Side-chain replacements in a nanobody against a DUF4440 protein

The target was a DUF4440 domain-containing protein from Bacteroidota.

Target sequence: MKKLSISLFIFLLSRITICAQTDPREAELRRMENIEREATMRGDSAVLFGKIWSNEMVVNTPANRVGTVEGTKMQLRTGNLAYASFVRNIEKITFNDNIALVMGEEITKPQQHQQHTGKTVTRRFTNIWKYANNQWFMIGRQATIVKVE

Starting nanobody, numbered sequentially along the chain: EVQLVESGGRLVRTGGSLRLSCAASGYNPIFAQYGWFRQAPGKEREVVAAIQDFFDLTWYADSVKGRFTISRDNAKNTVYLQMNSLKPEDTAVYYCARIDVFGSPSLDPKEYGYWGQGTQVTVSS

Predicted starting complex, target first:
Amino acid sequence: MKKLSISLFIFLLSRITICAQTDPREAELRRMENIEREATMRGDSAVLFGKIWSNEMVVNTPANRVGTVEGTKMQLRTGNLAYASFVRNIEKITFNDNIALVMGEEITKPQQHQQHTGKTVTRRFTNIWKYANNQWFMIGRQATIVKVE
Amino acid sequence: EVQLVESGGRLVRTGGSLRLSCAASGYNPIFAQYGWFRQAPGKEREVVAAIQDFFDLTWYADSVKGRFTISRDNAKNTVYLQMNSLKPEDTAVYYCARIDVFGSPSLDPKEYGYWGQGTQVTVSS
């Protein structure tokens, strides 16, 4: 009778299932990341300040300055600041309770009168998201220029 | 309270160089945009250069392209205007200004909400 073999097989399946599972929230975070990227590309202040960025968001910017988003003190206009292209390559998503960390690289081609117009700018980024009130809000961001070519 | 204090204006000869500074204090969000403006006697105030910190964007008036550079020192919270190859037509009172708006730099002085007192630049023949 092979009853012992069945128990060992169930144990192995449990281990494989645990190792293979992705957090079910990952698809939503990738969607939110893309919404933020597209809104940034178009300068869409209504989406960014209304749906994405928390009022407490802290940013460590590519200009080597740490600052806060304080939307209640800002005049929000439809901006026309656009990149010719903006690619965000997510390399890691990590969850800790209601917090998500998203890390990777960004490749941009600035246009108009931006610094580095006509060049390709590569940045390393970290975005920090918090789940509250049935949605994800960005509460922190770092982006650092590592190459201009 | 937001305060902007310009310094560095003086008399210089044609072809000379000068650096203007704008020390910013008070609340300073990451989306603050800074502009240098100038006003010559009997003329309207005009934009010279602008900088938008968040997207690392700069803009220059055609009359100063290649001669003037706007920059920022984040450790000192100071905006600079480096002026090279100065001409008599650059003679003006220079103003630092700020607008708290998300988007492309505003080029219209009427839209700016915070202004410094101005600093006189005089370029002699």

All structures and changes in binding described here were computed, and none was checked by experiment.

Round 1 made two replacements in the starting nanobody, the first baseline: Y27->N in CDR1 and F102->T in CDR3. Y27 had rested against target E70, while F102 lay among target G43, S45, L48, F49 and W53 and shared a backbone hydrogen bond with Q75. Predicted affinity fell sharply, and the pair was discarded. No reliable complex emerged. Threonine probably could not fill the space left by the ring, although the two effects were not separated.

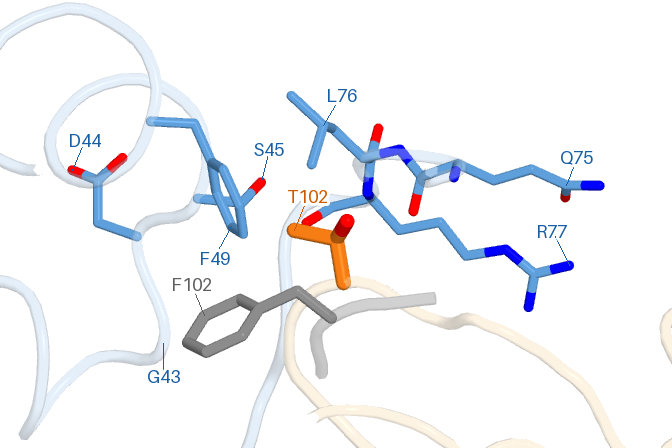
F102->T overlaid on the baseline pose, with the old side chain gray, the new one orange, and target residues including G43, S45 and F49 blue. These views use one predicted model apiece and draw its polar contacts as dashes; only those that persist from model to model count as bonds in the text.

Round 2 tried V101->W in CDR3, where valine had touched target Q75 and R77. The variant was a far poorer predicted binder, so valine stayed. Its placement was uncertain, but the bulky indole may have been hard to fit where the loop ran close to the target backbone.

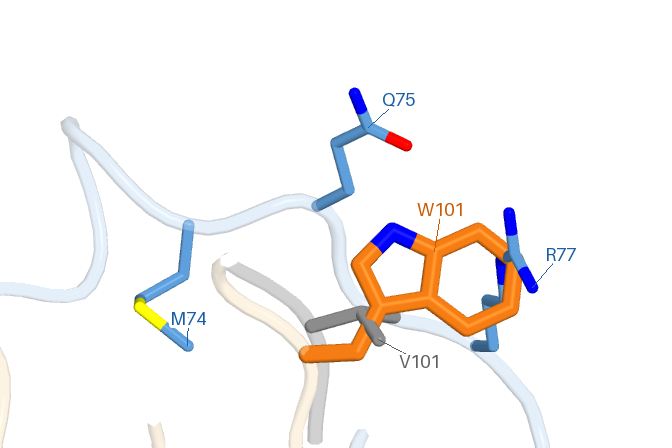
V101->W overlaid on the baseline pose beside target M74, Q75 and R77.

Round 3 combined I99->V and P105->V in CDR3. I99 had only grazed target R77, and P105 had no lasting contact. Computed binding went up, and both replacements entered the baseline. Neither valine added a contact, but the nanobody shifted: its Y27 gained a hydrogen bond to the backbone of target E70, its F31 reached target L76, and its F55 moved from target L81 to A82. Hydrogen bonds from binder I30 to target R65 and from binder D100 to target Q75 were lost. The benefit was plausibly indirect, through a change in the shape of CDR3.

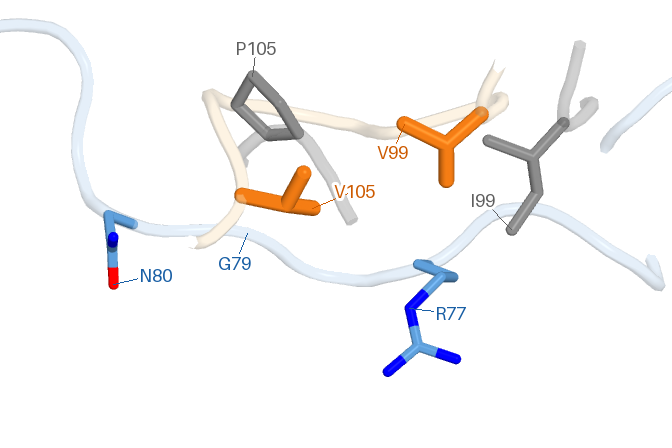
I99->V and P105->V near target R77, G79 and N80.

Round 4 introduced N28->E and F31->W in CDR1, with D100->L in CDR3. The backbones of N28 and D100 had bonded to target R65 and R77, respectively, and F31 had occupied a hydrophobic patch formed by target F49, W53, V69 and L76. The set was predicted to weaken binding greatly and was dropped. It gave no dependable pose. Tryptophan may have crowded the patch, but any of the three could have contributed.

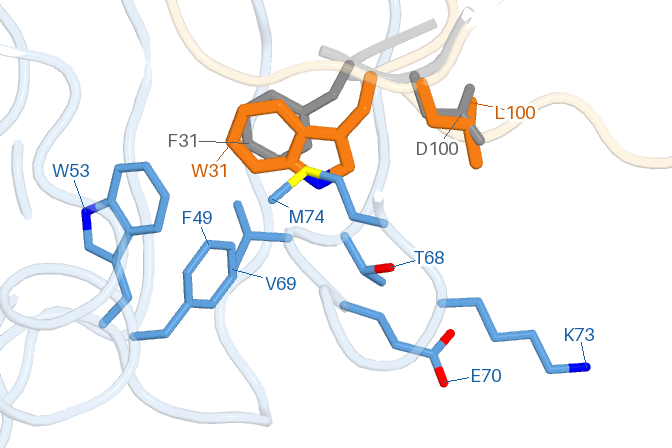
F31->W and D100->L with target residues including F49, W53, V69 and M74.

Round 5 tested F102->T alone. In this baseline the ring nestled among target T40, G43, S45, L48, W53 and L76, and its backbone paired with those of R77 and G79. Computed binding went down steeply, and F102 was retained. The variant could not be placed reliably. This replacement was damaging by itself, probably because a small polar side chain could not cover so broad and largely nonpolar a surface.

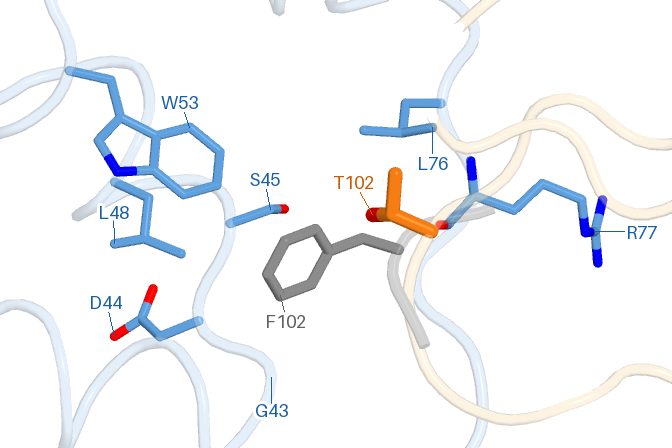
F102->T superimposed on the baseline pose among target G43, S45, L48, W53 and L76.

Round 6 paired I30->V in CDR1 with T58->V in CDR2. I30 had lain against target V59, T61, G67 and T68, and T58 had hydrogen-bonded to target Q115. Predicted affinity fell, and neither was kept. V30 lost target V59 but gained V69 and a backbone bond with T68, while V58, lacking a hydroxyl, only brushed target H113 to Q115. Binder F102 also lost touch with target L76. Reduced packing or the loss of polarity at 58 could have been responsible.

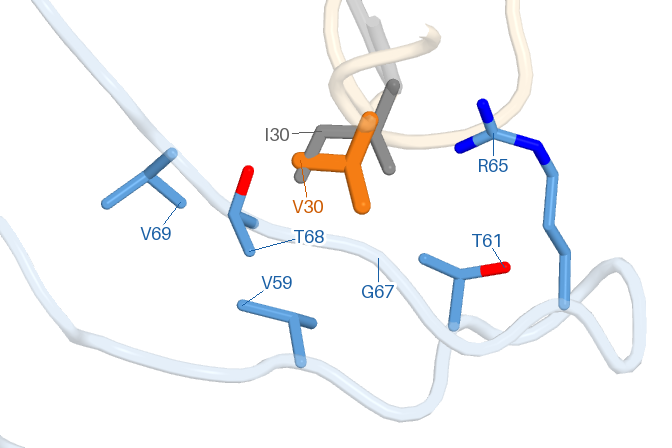
I30->V beside target V59, T61, G67, T68 and V69.

Round 7 made the replacement F31->A, at the ring facing target F49, W53, V69 and L76. It was predicted to diminish binding severely, and the baseline stood. No trustworthy pose was found. A methyl group was presumably too short to reach into this hydrophobic patch.

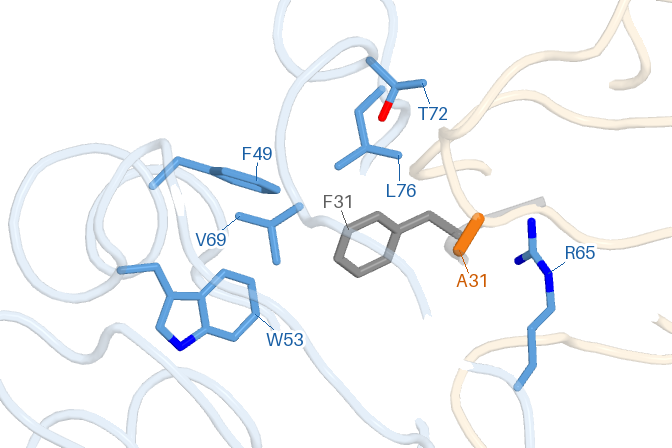
F31->A overlaid on the baseline pose near target F49, W53, V69 and L76.

Round 8 brought together D56->A in CDR2 and D100->S and S104->G in CDR3. D56 had contacted target P62 and I145, while D100 and S104 formed backbone hydrogen bonds with target R77 and N80, respectively. The result was a much poorer predicted binder and was set aside. Its contacts could not be assigned. Backbone bonds depend on loop shape, so a more flexible CDR3 was one possible cause, and lost packing at 56 was another.

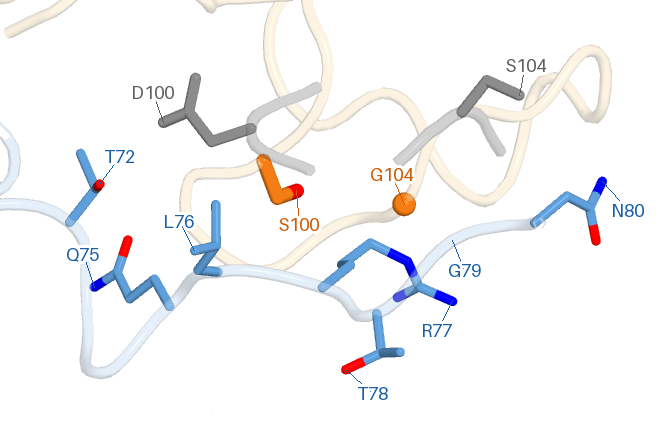
S104->G and D100->S placed on the baseline pose near target L76, R77, G79 and N80.

Round 9 examined F55->L in CDR2, where the ring had leaned on target T40, A82 and Y83. Computed binding went down, so phenylalanine remained. Leucine made a backbone hydrogen bond to target Y83 but did not reproduce the packing, and binder F31 and F102 both lost target L76. This surface appeared to suit a broad, flat ring better than a smaller branched chain.

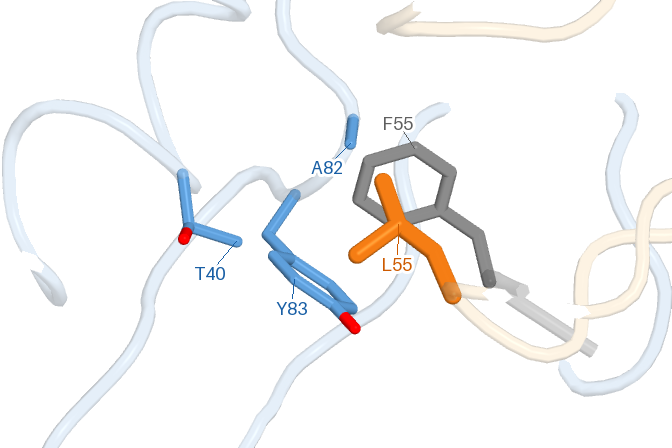
F55->L beside target T40, A82 and Y83.

Round 10 applied T58->S, S104->A and V105->M. T58 had bonded to target Q115 and S104 to the backbone of target N80, whereas V105 had no consistent partner. Predicted affinity was essentially unchanged, and the baseline was kept. S58 only skimmed target H113 to Q115, and the backbones of A104 and M105 bonded to target R77. Binder Y60 and D62 gained hydrogen bonds with target H113, while binder F31 lost target W53 and L76. Gains and losses may have cancelled. The bond from T58 seemed dispensable here, a caution against blaming round 6 on its loss alone.

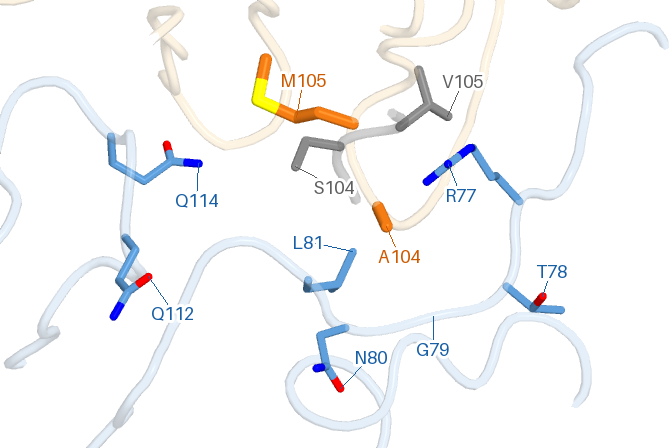
S104->A and V105->M with target residues including R77, G79 and N80.

Round 11 joined D56->H to V105->Y. The aspartate had sat against target P62 and I145, and the valine made no stable contact. Together they were predicted to weaken binding markedly, and both were rejected. With no credible pose, contacts could not explain the result. Both side chains grew and a negative charge was removed, so either crowding or charge may have mattered.

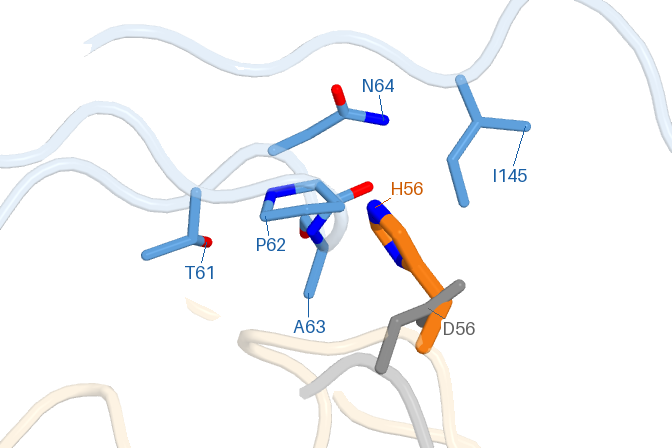
D56->H overlaid on the baseline pose near target P62, A63 and I145.

Round 12 turned to P29->W in CDR1. Proline had touched target T72 and made a backbone hydrogen bond to target R65. Predicted affinity rose substantially, and this variant became the baseline. The indole lay against target E70 and G71. Binder N28 gained hydrogen bonds with target V66 and T68, and binder D56 with target H113, although the bonds from binder Y27 to target E70 and binder D100 to target R77 disappeared. The gain could have come from the new packing, from freeing the backbone of proline's constraint, or from both.

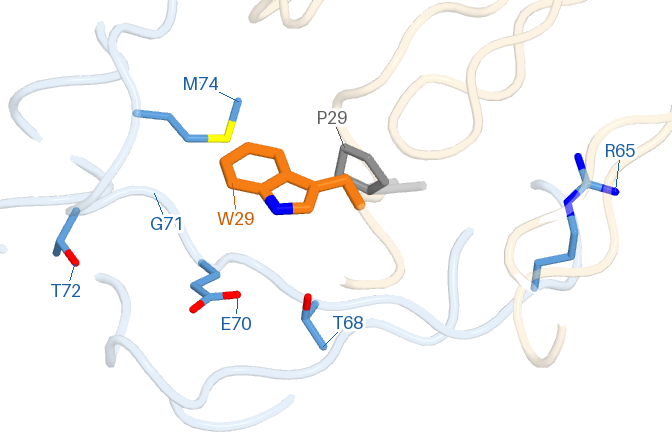
P29->W near target R65, T68, E70, G71 and T72.

Round 13 tried W29->S with V101->G. W29 had covered target E70 and G71, while V101 lightly touched target L76 to G79. Computed binding went down sharply, and the pair was not carried forward. S29 merely grazed target T68, and G101 scarcely met target L76 and R77. The nanobody shifted, losing the bonds its N28 and D56 had just gained. Lost indole packing or a glycine-loosened CDR3 could account for this, and the round did not distinguish them.

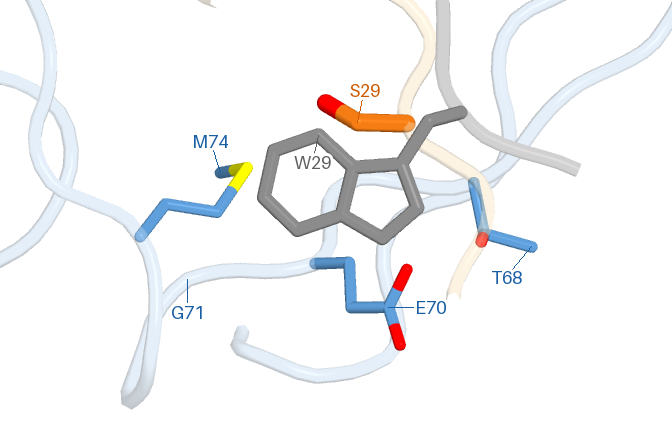
W29->S beside target T68, E70, G71 and M74.

Round 14 made the replacements N28->S in CDR1 and L57->G in CDR2. N28 had hydrogen-bonded with target V66 and T68, and L57 had rested on target H113. This was a far poorer predicted binder, leaving the baseline in place. No reliable arrangement was obtained. Serine may have been too short to reach the target backbone, or glycine may have removed packing and loosened CDR2.

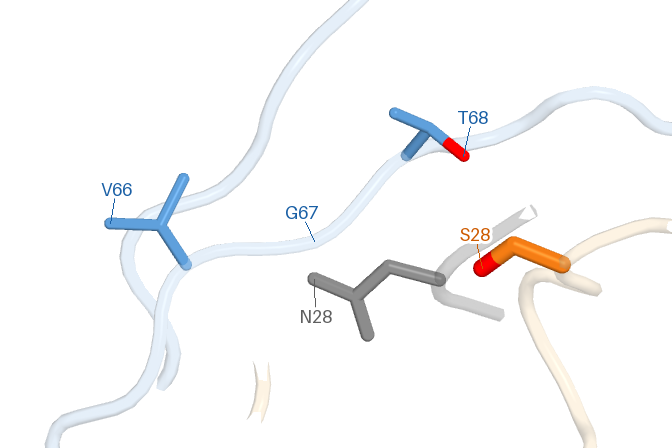
N28->S superimposed on the baseline pose beside target V66, G67 and T68.

Round 15 tested W59->N in CDR2, where tryptophan had lain against target Q114. Predicted affinity fell steeply, and W59 stayed. The new contacts were uncertain. Asparagine probably offered too little surface to the target loop, though the indole might also have supported the nanobody's own structure.

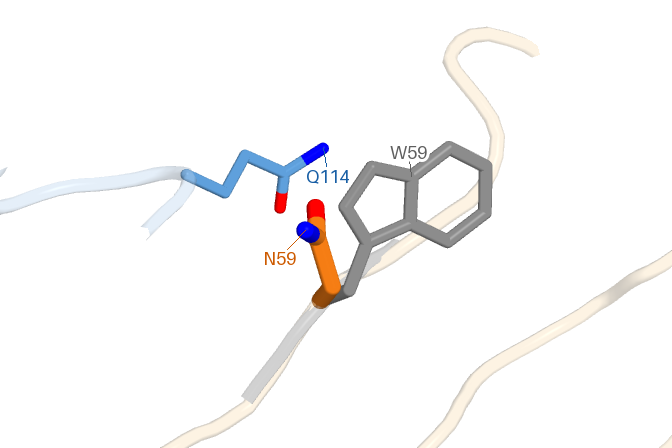
W59->N overlaid on the baseline pose next to target Q114.

Round 16 changed CDR1 with Y27->N, W29->S and F31->L. Y27 had been in slight contact with target T68 and E70, W29 had covered target E70 and G71, and F31 had met target F49, W53, V69 and L76. The combination was predicted to boost binding and became the baseline. N27 touched target G71, while S29 bonded to the backbone of target T68 and contacted T72. L31 kept the hydrophobic patch except for W53, which binder F102 also lost. Binder V99 settled against target R77 and binder D100 against target T72 and L76, although N28 gave up some hydrogen bonding.

Smaller side chains may have let CDR1 and CDR3 seat better together, but none could be credited individually. Y27->N and W29->S had each appeared in a rejected pair, so a poor combination did not rule out all of its members.

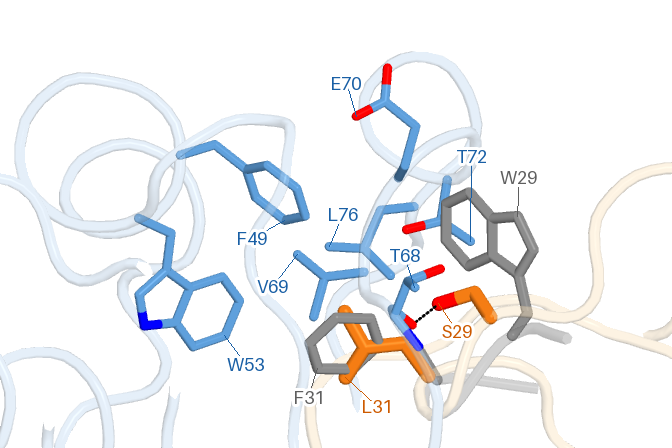
F31->L and W29->S among target F49, W53, T68, V69, T72 and L76.

Round 17 introduced L31->W, where leucine had contacted target F49, V69 and L76. The replacement was predicted to diminish binding greatly, and leucine was kept. Tryptophan reached target F49, W53, V69 and M74 and hydrogen-bonded to the V69 backbone. However, the nanobody moved, separating its S29 from target T72 and its D56 from target A63 and H113. The large ring apparently won local contacts at the expense of the overall fit.

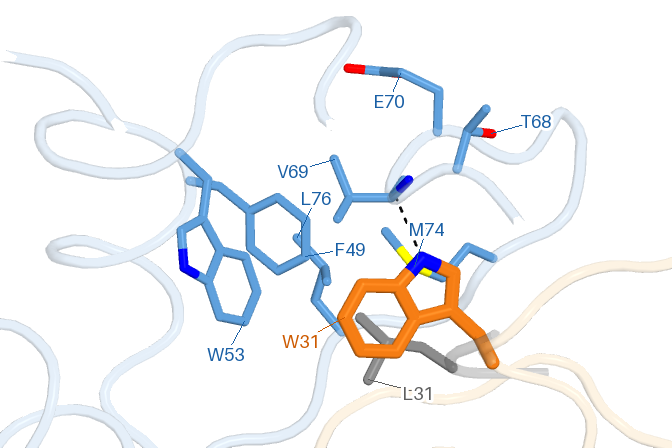
L31->W among target F49, W53, V69, M74 and L76.

The best design overall came from round 16 and was a far better predicted binder than the start. It differed from the start by Y27->N, P29->S, F31->L, I99->V and P105->V.

Final sequence: EVQLVESGGRLVRTGGSLRLSCAASGNNSILAQYGWFRQAPGKEREVVAAIQDFFDLTWYADSVKGRFTISRDNAKNTVYLQMNSLKPEDTAVYYCARVDVFGSVSLDPKEYGYWGQGTQVTVSS

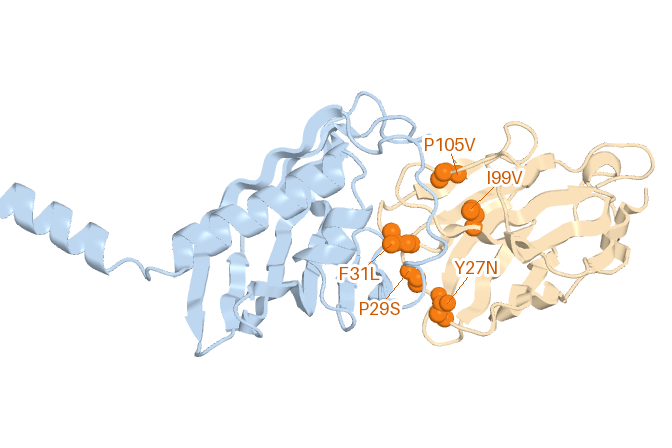
The whole final complex, with the target pale blue, the binder pale orange, and side chains that differ from the start as orange spheres.

The predictions favored a binder that covered the target's hydrophobic surface with side chains of suitable size. Single replacements supported phenylalanine at binder 102 against target L48, L76 and their neighbors, phenylalanine at 55 against target T40, A82 and Y83, and tryptophan at 59 against target Q114. Binder position 31, facing target F49, V69 and L76, accepted leucine or phenylalanine, whereas alanine appeared too small and tryptophan too large.

Around these anchors, the favored model held CDR1 against target T68 through hydrogen bonds from S29 and I30, and paired the CDR3 backbone with target R77, G79 and N80. Binder D53 formed a salt bridge with target R65, though it was never varied. Position 29 did better with tryptophan than proline, and accommodated serine alongside N27 and L31. The predictions argued against shrinking the aromatics at 55, 59 and 102 and against tryptophan at 31 or 101. They also disfavored glycine at 57, 101 and 104, with less certainty because each was tried only in combination.